User: What chemical problem does this site on an acyl-CoA thioesterase pose for a binder?

Advisor: The site is mostly strand surface, where nonpolar side chains lie among charged and polar ones, bordered by loops. A binder has to cover the greasy patches while giving the polar groups it buries something to replace water.

User: Here are the sequences, with the binder a 63-residue minibinder.

Target: MDKETCLSIIQDIFSTNEFVKHCGIIIDDVECGVSHLHMDIKSDIHTNLTGYVHGGALNTLANTAVGVACCTVGARTVTLNITTDFISNLQAGHTAWAESRVKHRGHSTIVLTCDIFEKMPDGTKRPLTHSIASMYVKADDDRVPKKW

Starting binder: SDFDEDLDSEEDLRAIIQGAAVAGRRFRGRLDLEDEEDPDAQDLRDLLRLAAEARRKLAARRQ

A model of the two together, with the target as the first chain:
């Protein structure tokens, strides 16, 4: 399976997720066991009165990122746990980028990490959150193999 | 399995340790860990073994 075919399948899976769409979460790219997403921070959706993104909005991005990464290893999952360290904040008008990686693909449990960051003008990444997620496999997705 | 071979950074080792703790809290008492034919029990045994290995690796690095 190539990356473009896998990405198209996963984007279709998430196309009916109204909460993901409401948050403006975009699935940019996938590899086997890896997801890349972004979310543009908007003052009328994601922020508090001070213009900083809610921690819950960043957790929604992380939860989506780990769910997408599970799909890249052939799993439809539910979240058991997401534990997040909040490192830095982000204001409206900026973009949060997410990268999630599978660390263990068990029969029933998948363990992942997810980093959310801002891309700086000098090419560096400013970390916003680091998450560890545990996901339970409720079904195989026969459109995406475990390895590719 | 291929992902298990890439577990080398402290962050990855801590992720596995936490994953085992989460699975233990959610499934302990619901699974017979001696049941060799239950794939959920096998999965929890494997994760607990990986976590024990991760703890040993972290302990060795602090010396």
């Amino acid at each position: 399976m190539d990356k473009e075919t896998c990405l198209s399948i996963i984007q279709d899976i998430f196309s009916t997720n109204e909460f993901v769409k409401h948050c403006g979460i975009i699935i940019d790219d996938v590899e086997c066991g890896v997801s890349h997403l972004h979310m543009d921070i908007k003052s009328d959706i994601h922020t508090n009165l001070t213009g900083y993104v809610h921690g819950g909005a960043l957790n929604t991005l992380a939860n989506t990122a780990v769910g997408v990464a599970c799909c890249t290893v052939g799993a439809r999952t539910v979240t058991l746990n997401i534990t997040t360290d909040f490192i830095s904040n982000l204001q409206a008008g900026h973009t949060a980028w997410a990268e999630s990686r599978v660390k263990h693909r068990g029969h029933s449990t998948i363990v992942l990490t997810c980093d959310i960051f801002e891309k700086m003008p000098d090419g560096t990444k400013r970390p916003l959150t680091h998450s560890i997620a545990s996901m339970y496999v409720k079904a195989d997705d026969d459109r995406v193999p475990k390895k590719w | 399995s291929d992902f298990d071979e890439d577990l080398d950074s402290e962050e990855d080792l801590r992720a596995i340790i936490q994953g085992a703790a989460v699975a233990g809290r959610r499934f302990r008492g619901r699974l017979d860990l001696e049941d060799e034919e239950d794939p959920d029990a096998q999965d929890l045994r494997d994760l607990l073994r990986l976590a024990a290995e991760a703890r040993r690796k972290l302990a060795a690095r602090r010396q």

How is each candidate assessed?

Advisor: It is compared with the parent sequence, the best design so far. All structures and effects on binding come from calculation, not measurement.

User: What does R26F do in the binder's first helix?

Advisor: Predicted binding is improved. The arginine lies against target L80, while phenylalanine reaches both L80 and Y136. An aromatic ring probably suits this nonpolar patch better than a charged side chain. R26F enters the parent sequence.

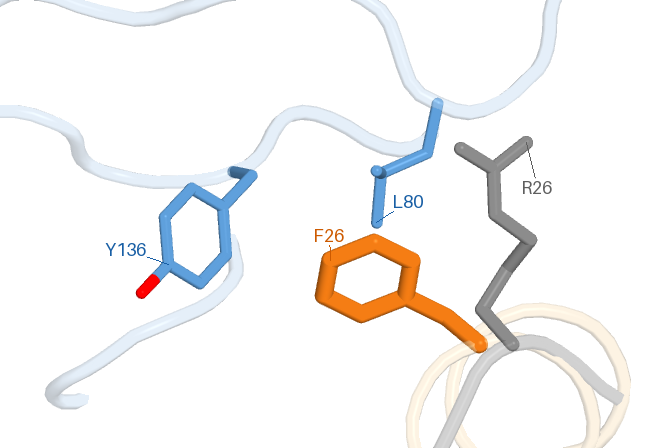
R26F beside target L80 and Y136, with the old side chain gray, the new one orange and target residues blue. These views use one predicted model apiece and draw its polar contacts as dashes; the description keeps to bonds found in a majority of the models.

User: And Q18M with D43H, one in each helix?

Advisor: The pair is strongly disfavored by the calculation. Methionine keeps Q18's contact with target I132 but cannot reproduce its hydrogen bonds to N81 and T83. Histidine still bonds to target T109, but loses D43's hydrogen bonds to the backbone of H107, S108 and T109. Either loss could be responsible, and neither substitution is kept.

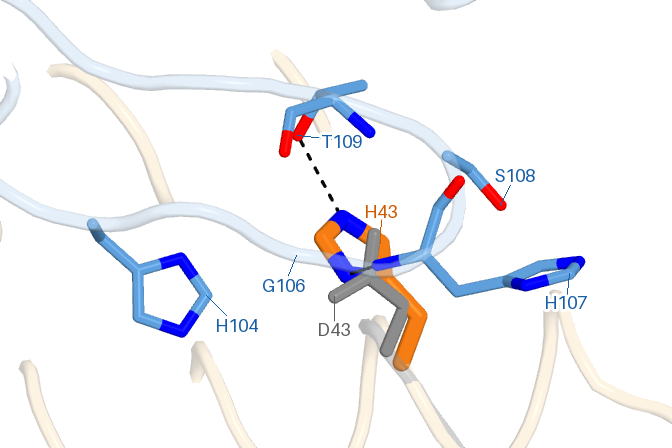
D43H with target H104, G106, H107, S108 and T109.

User: How about G19S with P39V?

Advisor: This candidate is predicted to bind far worse. Binder G19 only grazes target V111 and S134, whereas serine presses against V111 and hydrogen-bonds to S134. Valine, like the proline, touches target H107. Binder I16 shifts from target K103 to V111, so the serine may be wedging the helix out of place, though P39V could also contribute.

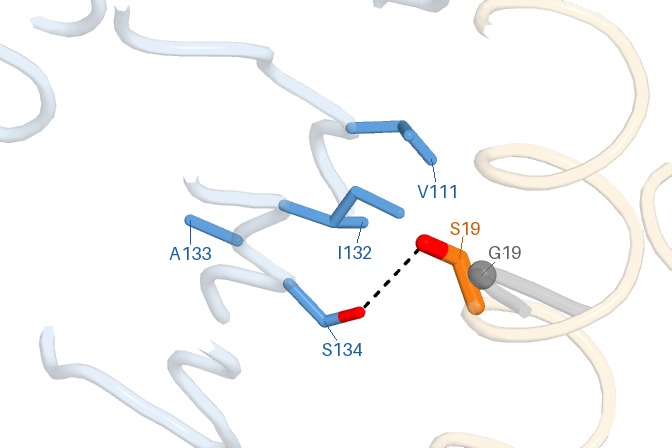
G19S with target V111, I132, A133 and S134.

User: What comes of D2Y with R14M?

Advisor: Predicted binding is essentially unchanged. In the binder's N-terminal loop, a salt bridge to target K147 gives way to tyrosine contacts with R105 and K146, perhaps an even trade. Position 14, in the first helix, only brushes target I132 with either residue. The parent sequence stays.

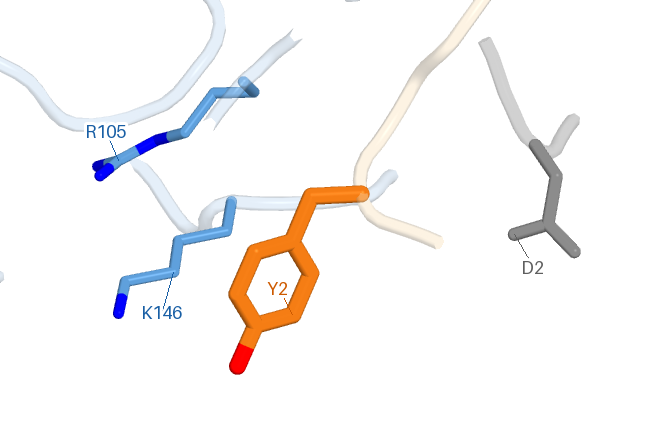
D2Y near target R105 and K146, with the old binder laid onto the new pose.

User: Suppose the first helix takes Q18E and G19N.

Advisor: Together they are predicted to be highly deleterious. The candidate has no reliable modelled pose, so its contacts cannot be read. Glutamate lacks the donor group that glutamine can offer target N81 and T83, and asparagine adds bulk near V111 and S134. Both are plausible causes, but only inferences.

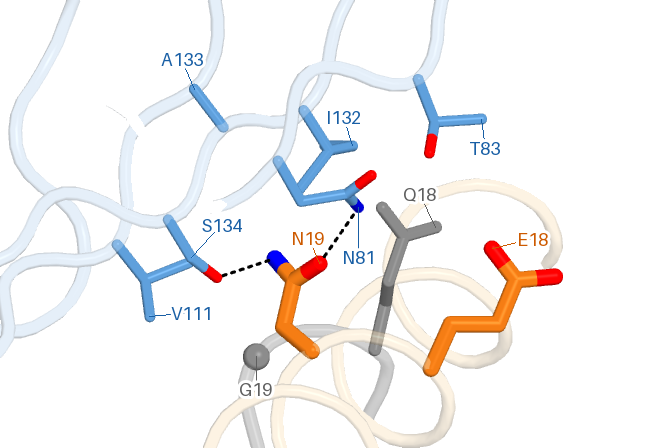
G19N and Q18E with target N81, T83, V111, I132, A133 and S134.

User: What about L47A in the second helix?

Advisor: Predicted binding is reduced. Leucine rests against target H104, while alanine makes no lasting contact with the target. Covering that ring apparently takes a longer nonpolar side chain, so L47 stays.

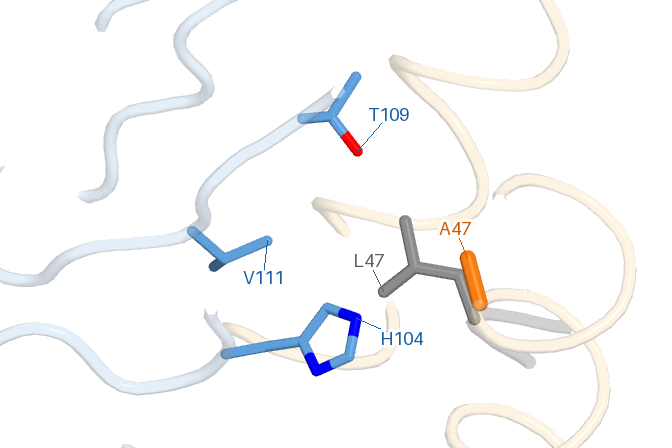
L47A with target H104, T109 and V111.

User: And D12E in the first helix?

Advisor: The calculation disfavors it heavily. Both acids lie against target K103 and form a salt bridge with it, so the contacts do not explain the drop. The extra methylene might fit poorly, but what the comparison shows is that preserving charge is not enough here.

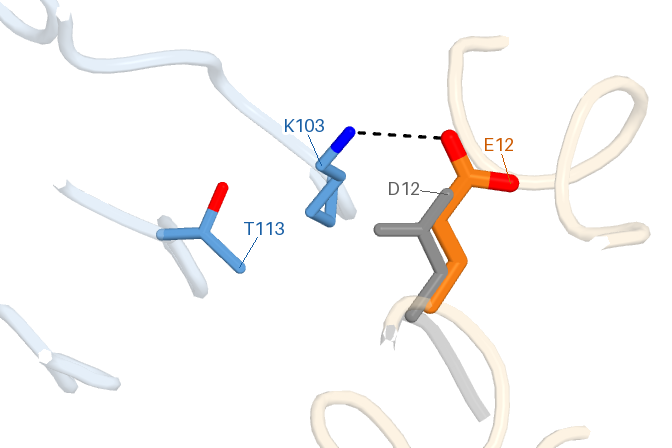
D12E with target K103 and T113.

User: What does E11D do next door?

Advisor: It is predicted to be neutral. Either acid touches target H130, suggesting that this contact is forgiving about length. The parent sequence keeps glutamate.

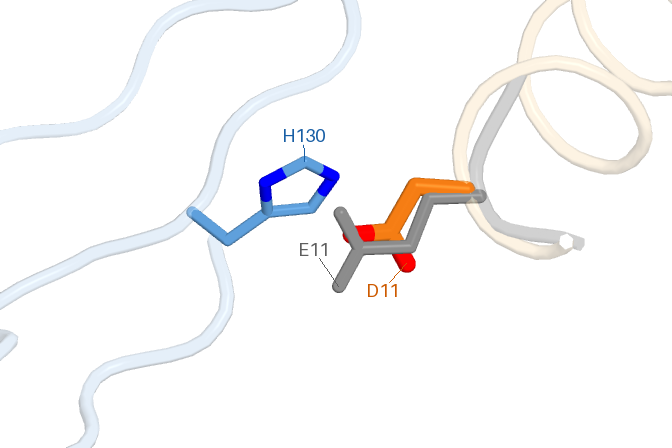
E11D beside target H130.

User: How does E11R with D43N fare?

Advisor: This candidate is predicted to bind better. Arginine keeps the H130 contact and adds a salt bridge to target D115, whose charge neither acid could complement. In the second helix, asparagine preserves the hydrogen bonds to T109 and to the backbone of target H107, S108 and T109, and adds another to S108, although it no longer rests against H107. Its amide can donate as well as accept, which may suit this loop. Neither substitution appears alone, so the credit cannot be divided. Both are carried forward.

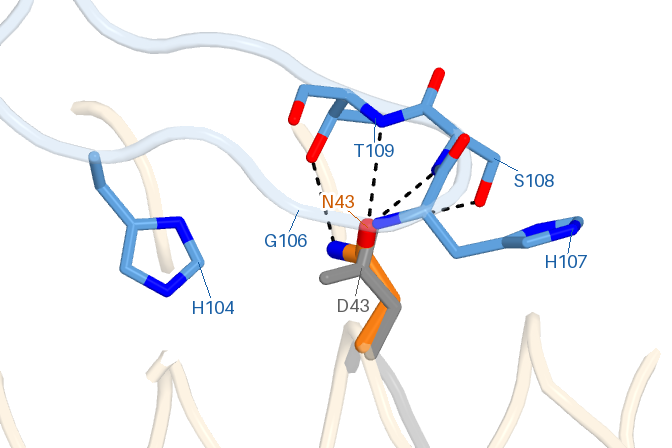
D43N with target H104, G106, H107, S108 and T109.

User: What about F3W with S9T, in the N-terminal loop?

Advisor: Predicted binding stays about level. Phenylalanine touches target G33, V73, V102 and R105, while tryptophan keeps the latter pair and exchanges the others for H104. Position 9 has no persistent target contact either way. Neither substitution is adopted.

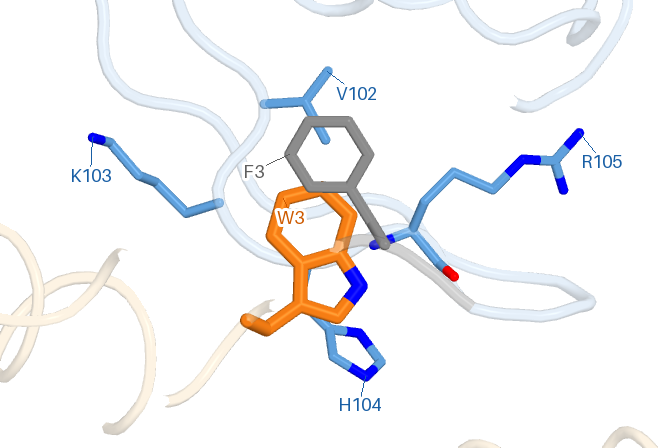
F3W near target V102, K103, H104 and R105, with the old binder laid onto the new pose.

User: And G19A by itself?

Advisor: It is predicted to be deleterious. The methyl group meets target V111, and binder I16 again moves from K103 to V111, while Q18 loses touch with I132. New contacts from binder F27 to Y136 and N43 to S108 evidently do not compensate. Every candidate replacing G19 is disfavored, and this one isolates the position. The helix probably needs glycine to sit close to the strands.

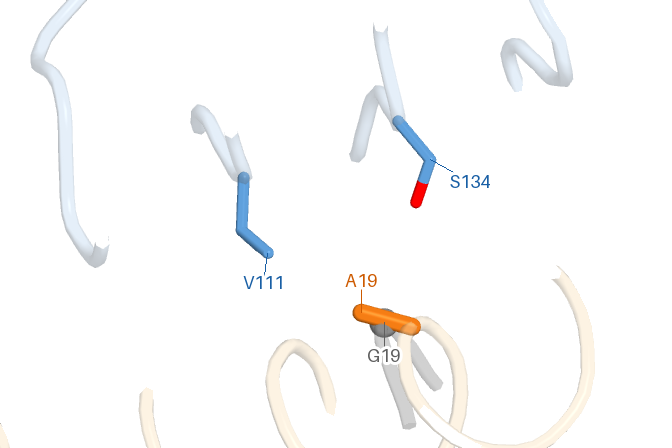
G19A with target V111 and S134.

User: What does F3W do alone?

Advisor: The calculation finds it neutral. Here tryptophan touches just target H104 in place of phenylalanine's usual partners. That so different an arrangement fares similarly suggests an adaptable loop. F3 remains.

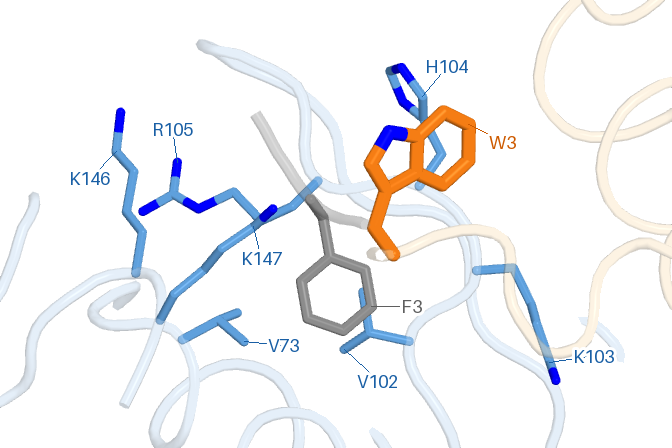
F3W with target V73, V102, K103, H104, R105, K146 and K147.

User: How about E5G, in the same loop?

Advisor: Predicted binding is much the same. Neither residue engages the target consistently, so removing the acid seems to cost little. The parent sequence is retained.

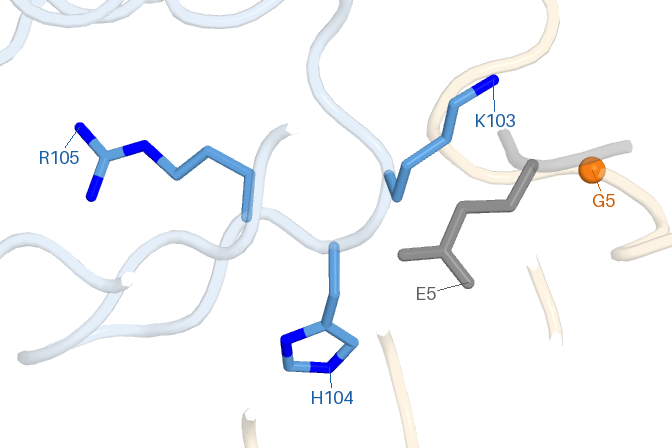
E5G with target K103, H104 and R105.

User: And F3W with G24S?

Advisor: The combination is predicted to be neutral and is not kept. Tryptophan now settles against target G33 and V102, yet another placement. Position 24 makes no sustained target contact as glycine or serine, which may be why this first-helix glycine accepts a side chain more readily than G19.

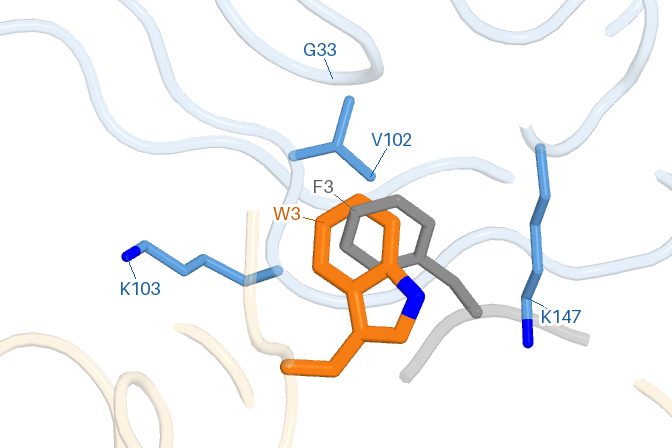
F3W near target G33, V102, K103 and K147, with the old binder laid onto the new pose.

User: What happens with F3H and F26Y?

Advisor: The calculation disfavors this candidate. Histidine fails to hold phenylalanine's contacts with target G33, V73, V102 and R105, and binder L7 loses K103. Tyrosine still covers L80 and Y136. A smaller, more polar ring may let the loop come away, although a cost from the tyrosine hydroxyl cannot be excluded.

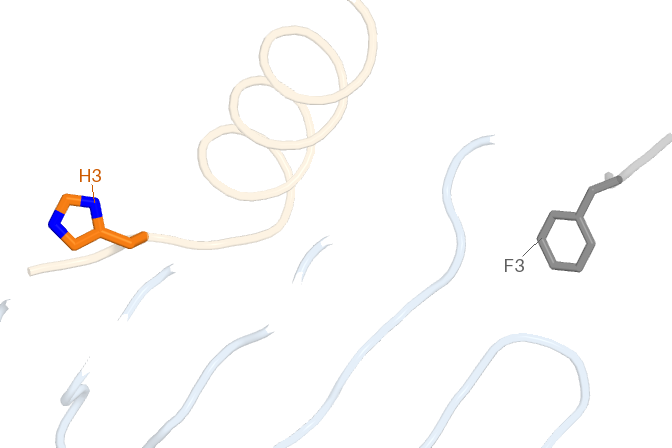
F3H, with the old binder laid onto the new pose and no target residue close enough to draw.

User: And D2P with F26W?

Advisor: Predicted binding is about unchanged. Proline gives up what is by now only a faint contact with target K147, and binder F3 loses R105. Tryptophan covers L80 and Y136 as phenylalanine does, so the patch seems to accept a larger ring without evident gain. The parent sequence stands.

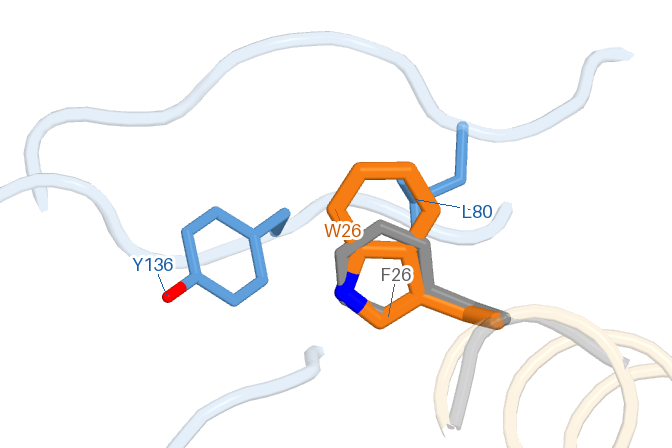
F26W beside target L80 and Y136.

User: Which design comes out best overall?

Advisor: The one carrying R26F, E11R and D43N. It is predicted to bind better than the start, with a confidently modelled interface.

Final binder: SDFDEDLDSERDLRAIIQGAAVAGRFFRGRLDLEDEEDPDAQNLRDLLRLAAEARRKLAARRQ

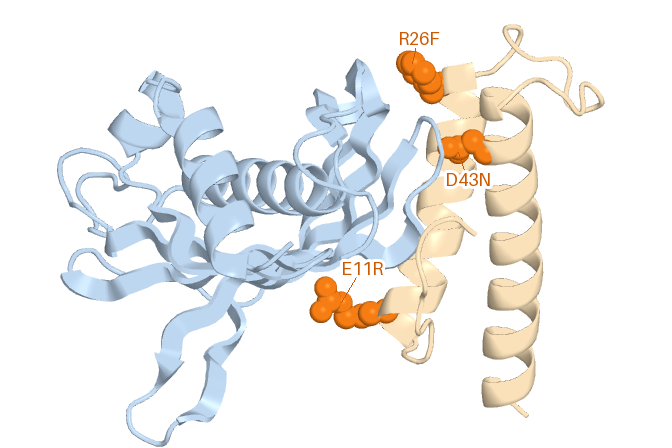
The whole final complex, with the target pale blue, the binder pale orange and side chains that differ from the start as orange spheres.

User: So what does this target want from a binder?

Advisor: Along the first helix, the predictions favor an aromatic ring at 26 over target L80 and Y136, glycine at 19 facing V111 and S134, and aspartate at 12 against K103. Binder A15 and V22 add nonpolar contacts with the strands. In the second helix, they favor leucine at 47 against H104.

With less certainty, because the evidence comes from paired substitutions, they favor arginine at 11 reaching target D115, glutamine at 18 bonding to N81 and T83, and asparagine at 43 bonding to the loop around S108. Position 3 appears to suit a large nonpolar ring, while 2, 5, 9, 14 and 24 tolerate the changes tried.

The calculations argue for avoiding a side chain at 19, glutamate at 12 and alanine at 47, and, more tentatively, histidine at 3 or anything that strips the hydrogen bonds from 18 and 43.